# Designing a minibinder against an FCD domain-containing protein

The target is an FCD domain-containing protein from Alphaproteobacteria, and the sequence used here may be a single domain of it. The site combines a largely hydrophobic helical surface with a loop near the C-terminus.

Target sequence: MAVERAATELAAPRLNGNHLRTIRHHASERTIAAREGDIDRYLRANFDFKFAIYRHCGNGHLLFLIETLWLQAGPFLRKLVEDTKMTASEVLDVDSHEIAVAALEAKNAQKAREAIASDIRDAANYLLSHAKFRKPS

Starting design, a 67-residue minibinder: NERDERYKRLIRAGADVVERHAEKALDLILAGESTSKIMSAITRVEILASQVLAFASSVIKSPDDDD

Co-folded model of the target and the binder:
Amino acid sequence: MAVERAATELAAPRLNGNHLRTIRHHASERTIAAREGDIDRYLRANFDFKFAIYRHCGNGHLLFLIETLWLQAGPFLRKLVEDTKMTASEVLDVDSHEIAVAALEAKNAQKAREAIASDIRDAANYLLSHAKFRKPS
Amino acid sequence: NERDERYKRLIRAGADVVERHAEKALDLILAGESTSKIMSAITRVEILASQVLAFASSVIKSPDDDD
């Protein structure tokens, strides 16, 4: 999503070593939760990872826009992940978060932006391709 | 099947509409427009996203035994 890409790009030059350690911690928590199949922990770590980046974008309205979208999409995403249980670790590509963290550590805002975009796109495509649609009859 | 493909296309089209409006709101934010104008644009994005997600929820089934 363009909004989250913009927030990532704006935040990248504002991140310091402490911010990056926090971001990497959340990425690791997400990976652990995915391996254990702990959906609540996974969704919490995913949220914390992304907002550890976005809160440094320097723009309160942009942060509010992102929060608004997460309020709408979050419950729906949780429902999909719970409904497909067995594929959580593959559905929500944990490697994209590691790529994003490495890019932020290397101060490569462009690569970090692209990694975040790929994460969102891949999750959406996977969920739609594996979604089971209701059959009225 | 054809119905499922149609639902996927409708959901993607709806997501594209939401994305375009989110980009308009982003443009206003980055241009430094008034708070009133920015919040009006964000509200439109919220309404559109809610509509797309409600449709998606209505056509995507639970993980019950349907295969």
């Amino acid at each position: 999503m363009a909004v989250e890409r913009a927030a990532t790009e704006l935040a990248a030059p504002r991140l310091n070593g402490n911010h990056l350690r926090t971001i990497r911690h959340h990425a690791s928590e997400r990976t652990i939760a995915a391996r254990e199949g702990d959906i609540d922990r996974y969704l919490r770590a995913n949220f914390d990872f992304k907002f550890a980046i976005y809160r440094h974008c320097g723009n309160g309205h942009l942060l509010f826009l992102i929060e608004t979208l997460w309020l709408q999409a979050g419950p729906f995403l949780r429902k999909l992940v719970e409904d497909t249980k067995m594929t959580a670790s593959e559905v929500l590509d944990v490697d994209s978060h590691e790529i994003a963290v490495a890019a932020l550590e290397a101060k490569n805002a462009q690569k970090a932006r692209e990694a975040i975009a790929s994460d969102i796109r891949d999750a959406a495509n996977y969920l739609l391709s594996h979604a089971k649609f209701r059959k009225p009859s | 099947n054809e119905r499922d493909e149609r639902y996927k296309r409708l959901i993607r089209a709806g997501a594209d509409v939401v994305e375009r409006h989110a980009e308009k709101a982003l443009d206003l934010i980055l241009a430094g427009e008034s708070t009133s104008k920015i919040m009006s644009a964000i509200t439109r994005v919220e309404i559109l996203a809610s509509q797309v997600l409600a449709f998606a929820s209505s056509v995507i089934k639970s993980p019950d035994d349907d295969d």

Every structure and binding outcome described here is computed, not measured. Each mutation is made on the best design so far.

## 1. S62T

S62T adds a methyl group in the binder's C-terminal tail. The starting design cannot be placed reliably on the target, so S62 has no assignable contacts. The prediction for S62T: no real change in binding. The placement remains uncertain, and the starting design is kept.

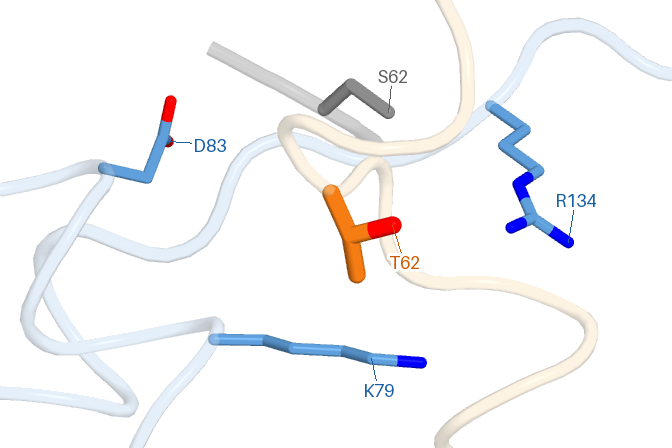
S62T near target K79, D83 and R134, with the old side chain in gray, the new one in orange and target residues in blue. In every panel, a dashed line is a polar contact in that particular model; the description keeps to bonds found in a majority of the models.

## 2. D66E

D66E lengthens an acidic side chain near the end of the binder's tail, where contacts are likewise unknown. If D66E is made, the binder is expected to bind about equally well. The charge is the same and there is still no dependable model of the complex. D66 stays.

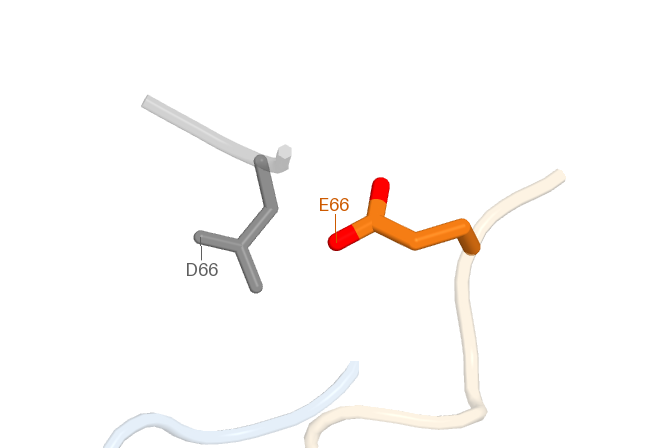
D66E, with no target residue close enough to draw.

## 3. K61I

K61I replaces a flexible, charged residue just past the binder's second helix with a branched hydrophobic one. K61 has no established partners. For this mutation, the computed call is improved binding relative to the starting design.

The binder now has a defined position. Its I61 forms a backbone-to-backbone hydrogen bond with target K132 and rests against K132, F133 and R134. Isoleucine favors an extended backbone and offers a nonpolar surface, which probably helps the tail pair with the target's loop. K61I is carried forward.

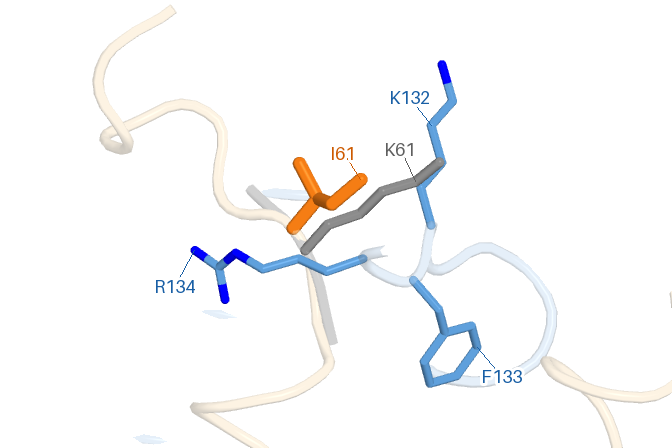
K61I with target K132, F133 and R134.

## 4. A49N

A49N puts an amide on the binder's second helix, where alanine lies against target Q72. Bottom line on A49N: improved predicted binding.

N49 hydrogen-bonds to target Q72 and touches both it and L69. Elsewhere, binder E19 gains a hydrogen bond to the backbone of target A2, and the backbone of binder E46 gains one to Q72. The likely benefit is a polar partner for the glutamine, which alanine's methyl group cannot provide. A49N is carried forward.

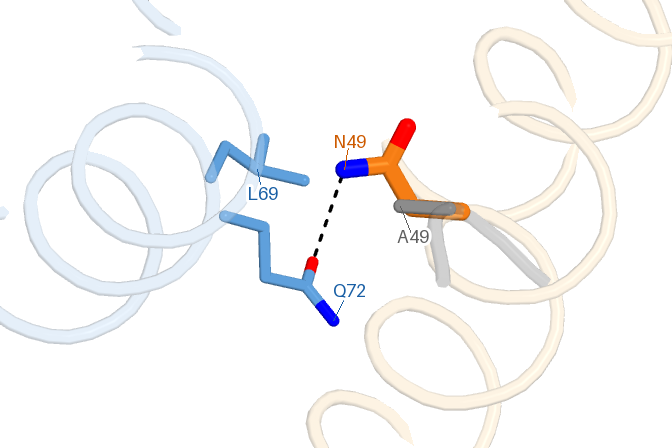
A49N with target L69 and Q72.

## 5. A25Q

A25Q enlarges a residue on the binder's first helix that only grazes target L65. The A25Q form is predicted to grip the target far less tightly. It no longer has a reliable docked position, perhaps because a long polar side chain cannot fit into a tight, nonpolar space. A25 stays.

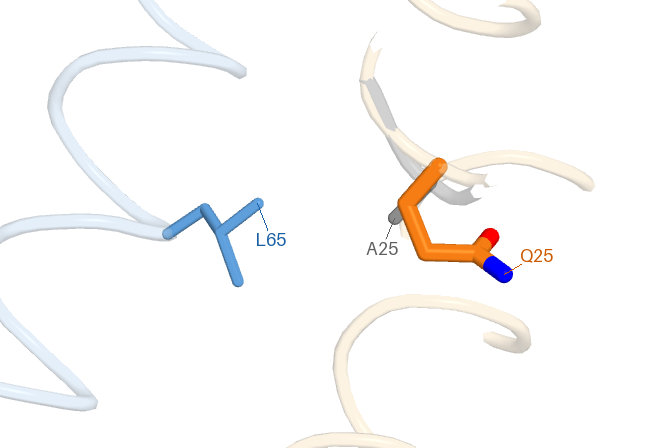
A25Q with target L65.

## 6. N1Y

N1Y places an aromatic ring at the binder's N-terminus, where asparagine makes no lasting contact with the target. The prediction for N1Y: a much worse binder. The complex can no longer be modelled with confidence, and the contacts do not explain why. The mutation is dropped.

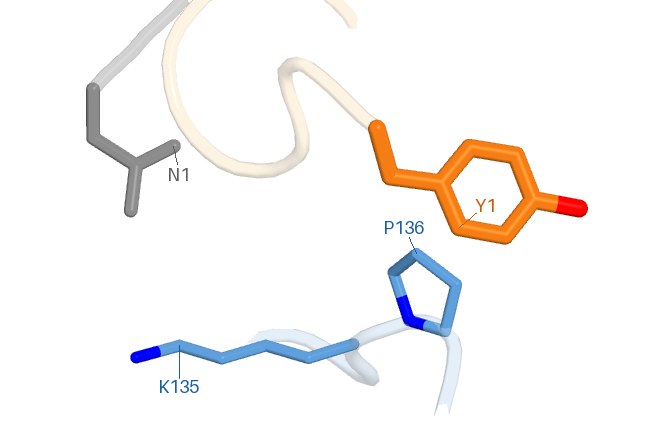
N1Y with target K135 and P136.

## 7. E46D

E46D shortens an acidic side chain on the binder's second helix. E46 lies against target T68 and Q72, and its backbone hydrogen-bonds to Q72. If E46D is made, the binder is expected to bind far worse.

D46 still touches T68 and forms a hydrogen bond to Q72, but loses the packing against that glutamine. New hydrogen bonds, from binder K8 to the backbone of target S129 and from the backbone of binder S50 to Q72, do not compensate. Glutamate's extra methylene may be needed to seat the helix. E46 stays.

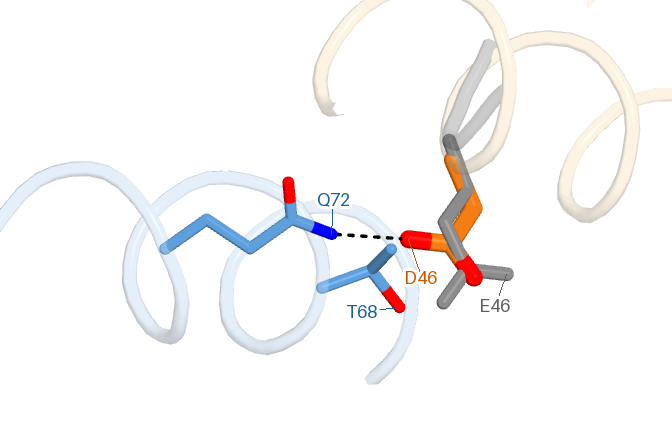
E46D with target T68 and Q72.

## 8. R12Q

R12Q removes a positive charge from the binder's first helix, where arginine hydrogen-bonds to target N125 and leans on L128. The computed call is binding essentially unchanged from the best design so far. Q12 loses the hydrogen bond and only brushes L128, suggesting that arginine's contacts contribute little. R12 is retained.

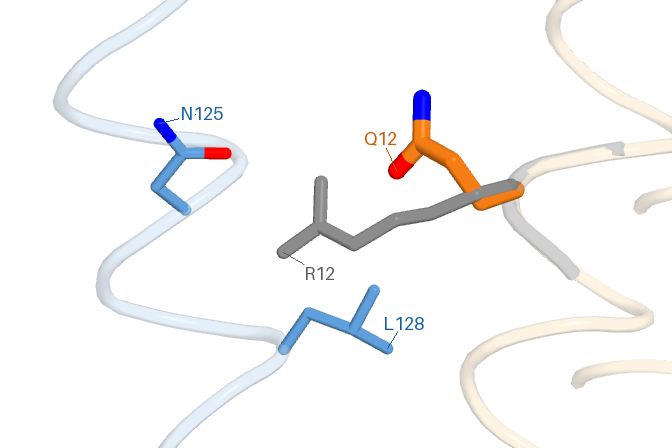
R12Q with target N125 and L128.

## 9. A22I

A22I adds hydrophobic bulk to the binder's first helix, where alanine scarcely reaches target V3 and L65. Bottom line on A22I: stronger predicted binding.

I22 nestles against target M1, V3 and L69, apparently filling space that alanine leaves open. Binder E19 trades its hydrogen bond to target A2 for a salt bridge with R121, and the backbone of binder I60 gains a hydrogen bond to target R134. Binder K8 and E23 lose their packing with target L128 and A2, respectively, so a wider adjustment may also contribute. A22I is carried forward.

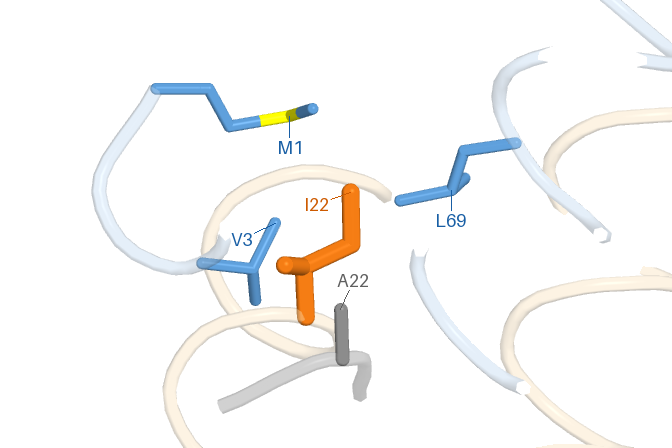
A22I with target M1, V3 and L69.

## 10. S62T

S62T is made again, now in a binder whose S62 lightly contacts target R134. The S62T form is predicted to grip the target about as tightly. T62 sits against target D83, but this peripheral contact seems to add little. S62 stays.

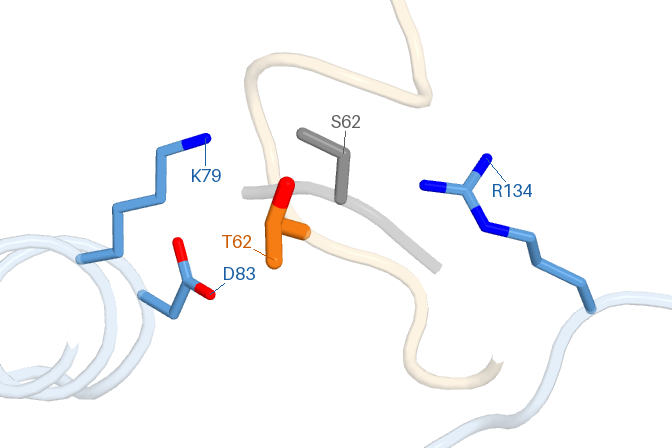
S62T with target K79, D83 and R134.

## 11. I61M

I61M substitutes an unbranched hydrophobic side chain in the binder's tail. I61 pairs its backbone with target K132 and touches K132, F133 and R134. The prediction for I61M: little or no change in binding.

M61 loses contact with R134 but keeps the backbone bond and the packing against K132 and F133, which appear to be enough. I61 is retained.

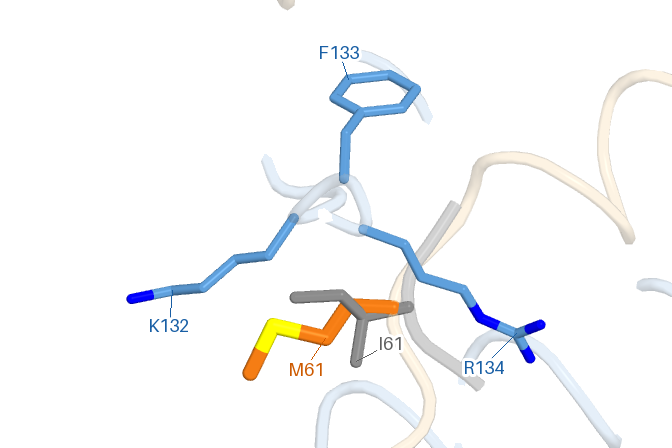
I61M with target K132, F133 and R134.

## 12. P63A

P63A removes a proline from the binder's tail that has no persistent target contact. If P63A is made, the binder is expected to bind about equally well. A63 forms a backbone-to-backbone hydrogen bond with target D83, though a more flexible tail may offset any gain. P63 stays.

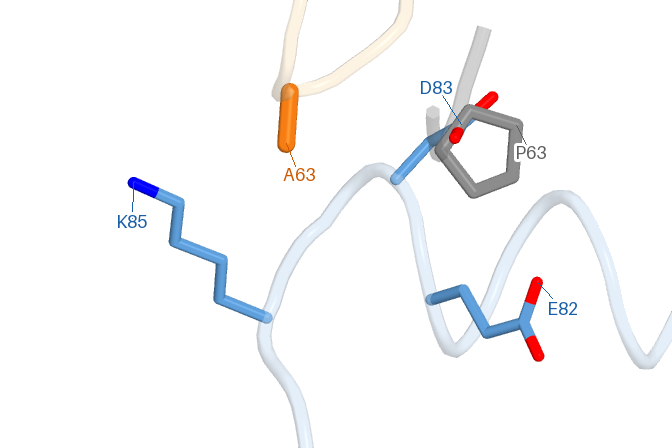
P63A with target E82, D83 and K85.

## 13. S40A

S40A removes a hydroxyl from the binder's second helix, at a position with no consistent partner on the target. The computed call is binding about level with the best design so far. A40 does not engage the target either, which probably explains the indifference. S40 is retained.

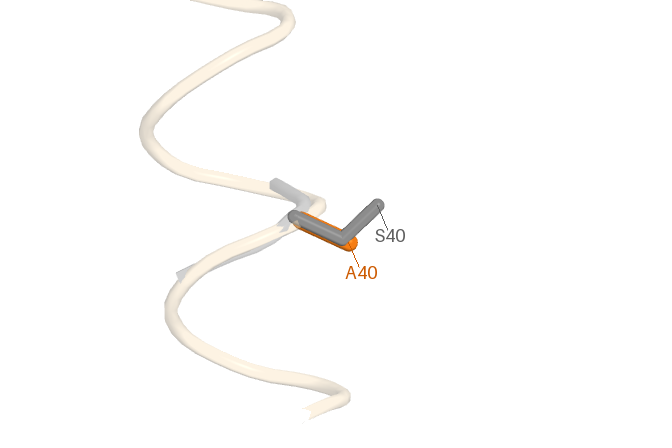
S40A, with no target residue close enough to draw.

## 14. I42W

I42W introduces a large aromatic side chain on the binder's second helix, where isoleucine fits against target F64 and L65. Bottom line on I42W: much poorer predicted binding.

The design loses its well-defined position on the target. Tryptophan is hydrophobic too, so size and shape are the likely problem: its rigid rings may push the helices apart. I42 stays.

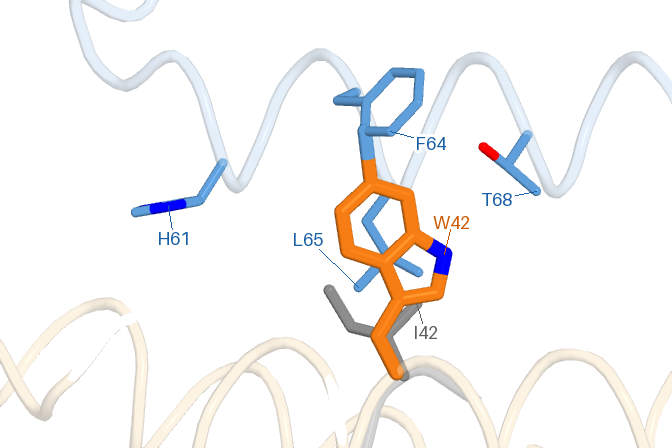
I42W with target H61, F64, L65 and T68.

## 15. I61S

I61S puts a small polar residue where binder I61 lies along target K132, F133 and R134 and bonds to the K132 backbone. The I61S form is predicted to grip the target less tightly.

S61 keeps the backbone pairing, adds a side-chain hydrogen bond to the K132 backbone and still touches R134. Packing against K132 and F133 disappears, as does the salt bridge between binder E19 and target R121. An extra hydrogen bond apparently cannot replace the nonpolar contact. The mutation is dropped.

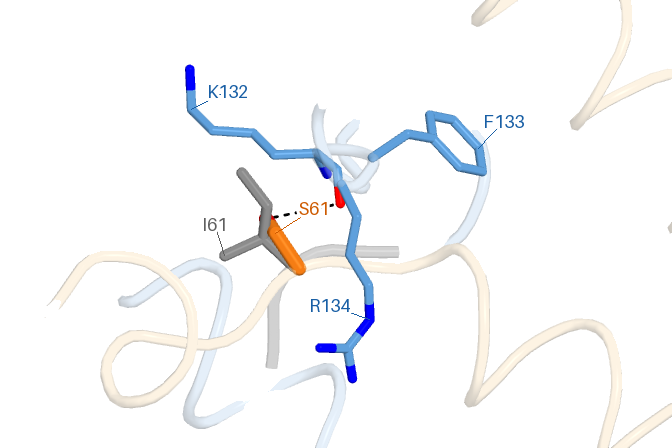
I61S with target K132, F133 and R134.

## 16. D4N

D4N neutralizes a residue early in the binder's first helix that rests against target F133. The prediction for D4N: no appreciable change in binding. N4 makes the same contact, suggesting that the charge matters little here. D4 stays.

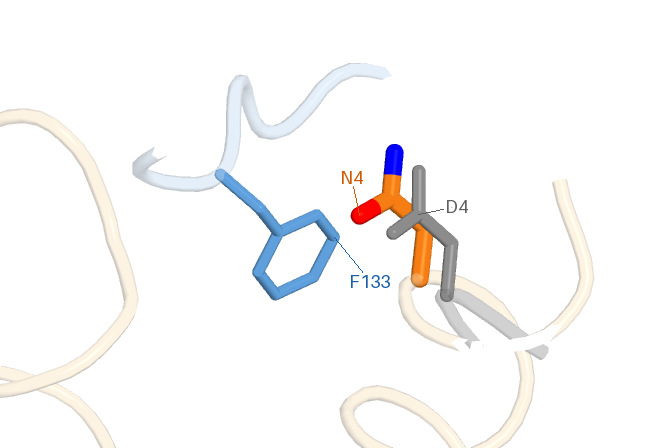
D4N with target F133.

## 17. I61P

I61P constrains the binder's backbone where I61 hydrogen-bonds to target K132 and contacts K132, F133 and R134. If I61P is made, the binder is expected to bind worse.

P61 preserves the packing but loses the backbone bond, probably because proline has no amide hydrogen to donate. The backbone of binder I60 also switches its hydrogen bond from target R134 to K79. Together with the serine and methionine designs, this suggests that position 61 needs both backbone pairing and hydrophobic contact. I61 stays.

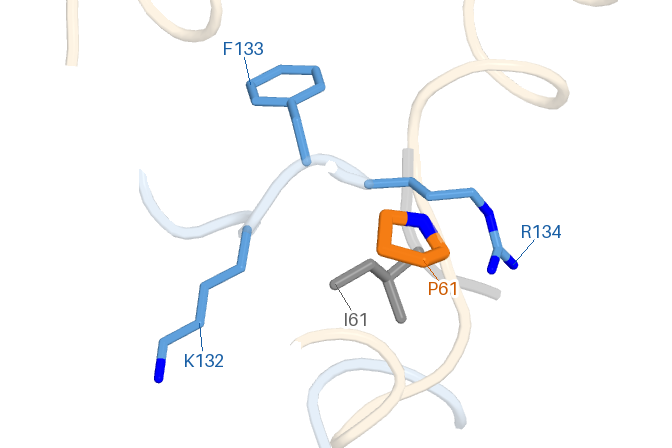
I61P with target K132, F133 and R134.

## 18. L30E

L30E introduces a negative charge late in the binder's first helix, where leucine just reaches target L10. The computed call is binding greatly weakened relative to the best design so far.

E30 makes only glancing contact with target A6. Binder E19 loses its salt bridge with target R121, and binder I60 its hydrogen bond to target R134. A carboxylate beside this nonpolar surface may shift the whole binder, although such light local contacts do not fully explain so large a drop. L30 stays.

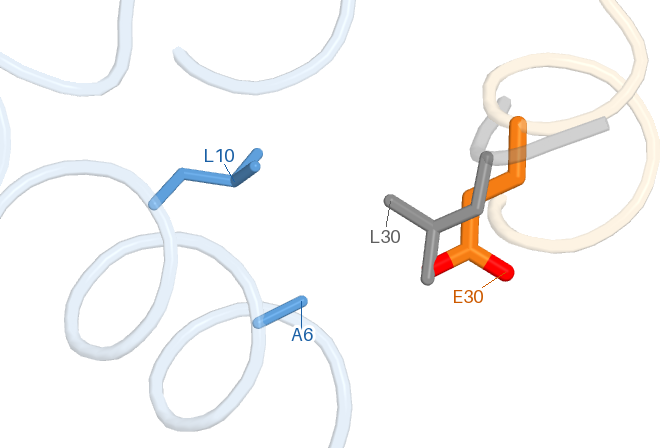
L30E with target A6 and L10.

## Final design

The best design overall carries K61I, A49N and A22I. It is predicted to bind far better than the starting design, and its interface is modelled with confidence.

Final sequence: NERDERYKRLIRAGADVVERHIEKALDLILAGESTSKIMSAITRVEILNSQVLAFASSVIISPDDDD

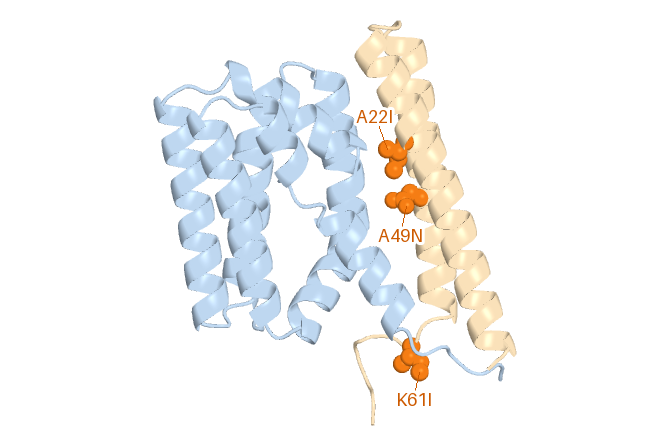
The final complex, with the target in pale blue, the binder in pale orange and side chains that differ from the start as orange spheres.

## What this target wants from a binder

The predictions favor closely fitted hydrophobic side chains against the target's helices. Binder I22 covers target M1, V3 and L69, while binder I42 meets target F64 and L65. Binder L26, I29, I38, M39 and L53 extend this surface, though none is tested by mutation. Around target Q72, the favored binder residues are asparagine at 49, for its hydrogen bond, and glutamate at 46, apparently for its reach.

Along the target's K132 to R134 loop, the predictions favor a hydrophobic residue at binder position 61 that can also pair its backbone, such as isoleucine or methionine. Binder V59 and I60 add further backbone hydrogen bonds.

In the binder, the models argue against serine, proline or lysine at 61, tryptophan at 42, aspartate at 46, glutamine in place of the small A25, and glutamate in place of the nonpolar L30. Tyrosine at position 1 is also disfavored, for unclear reasons. The mutations tried at 4, 12, 40, 62, 63 and 66 leave predicted binding about the same, even where they add a contact.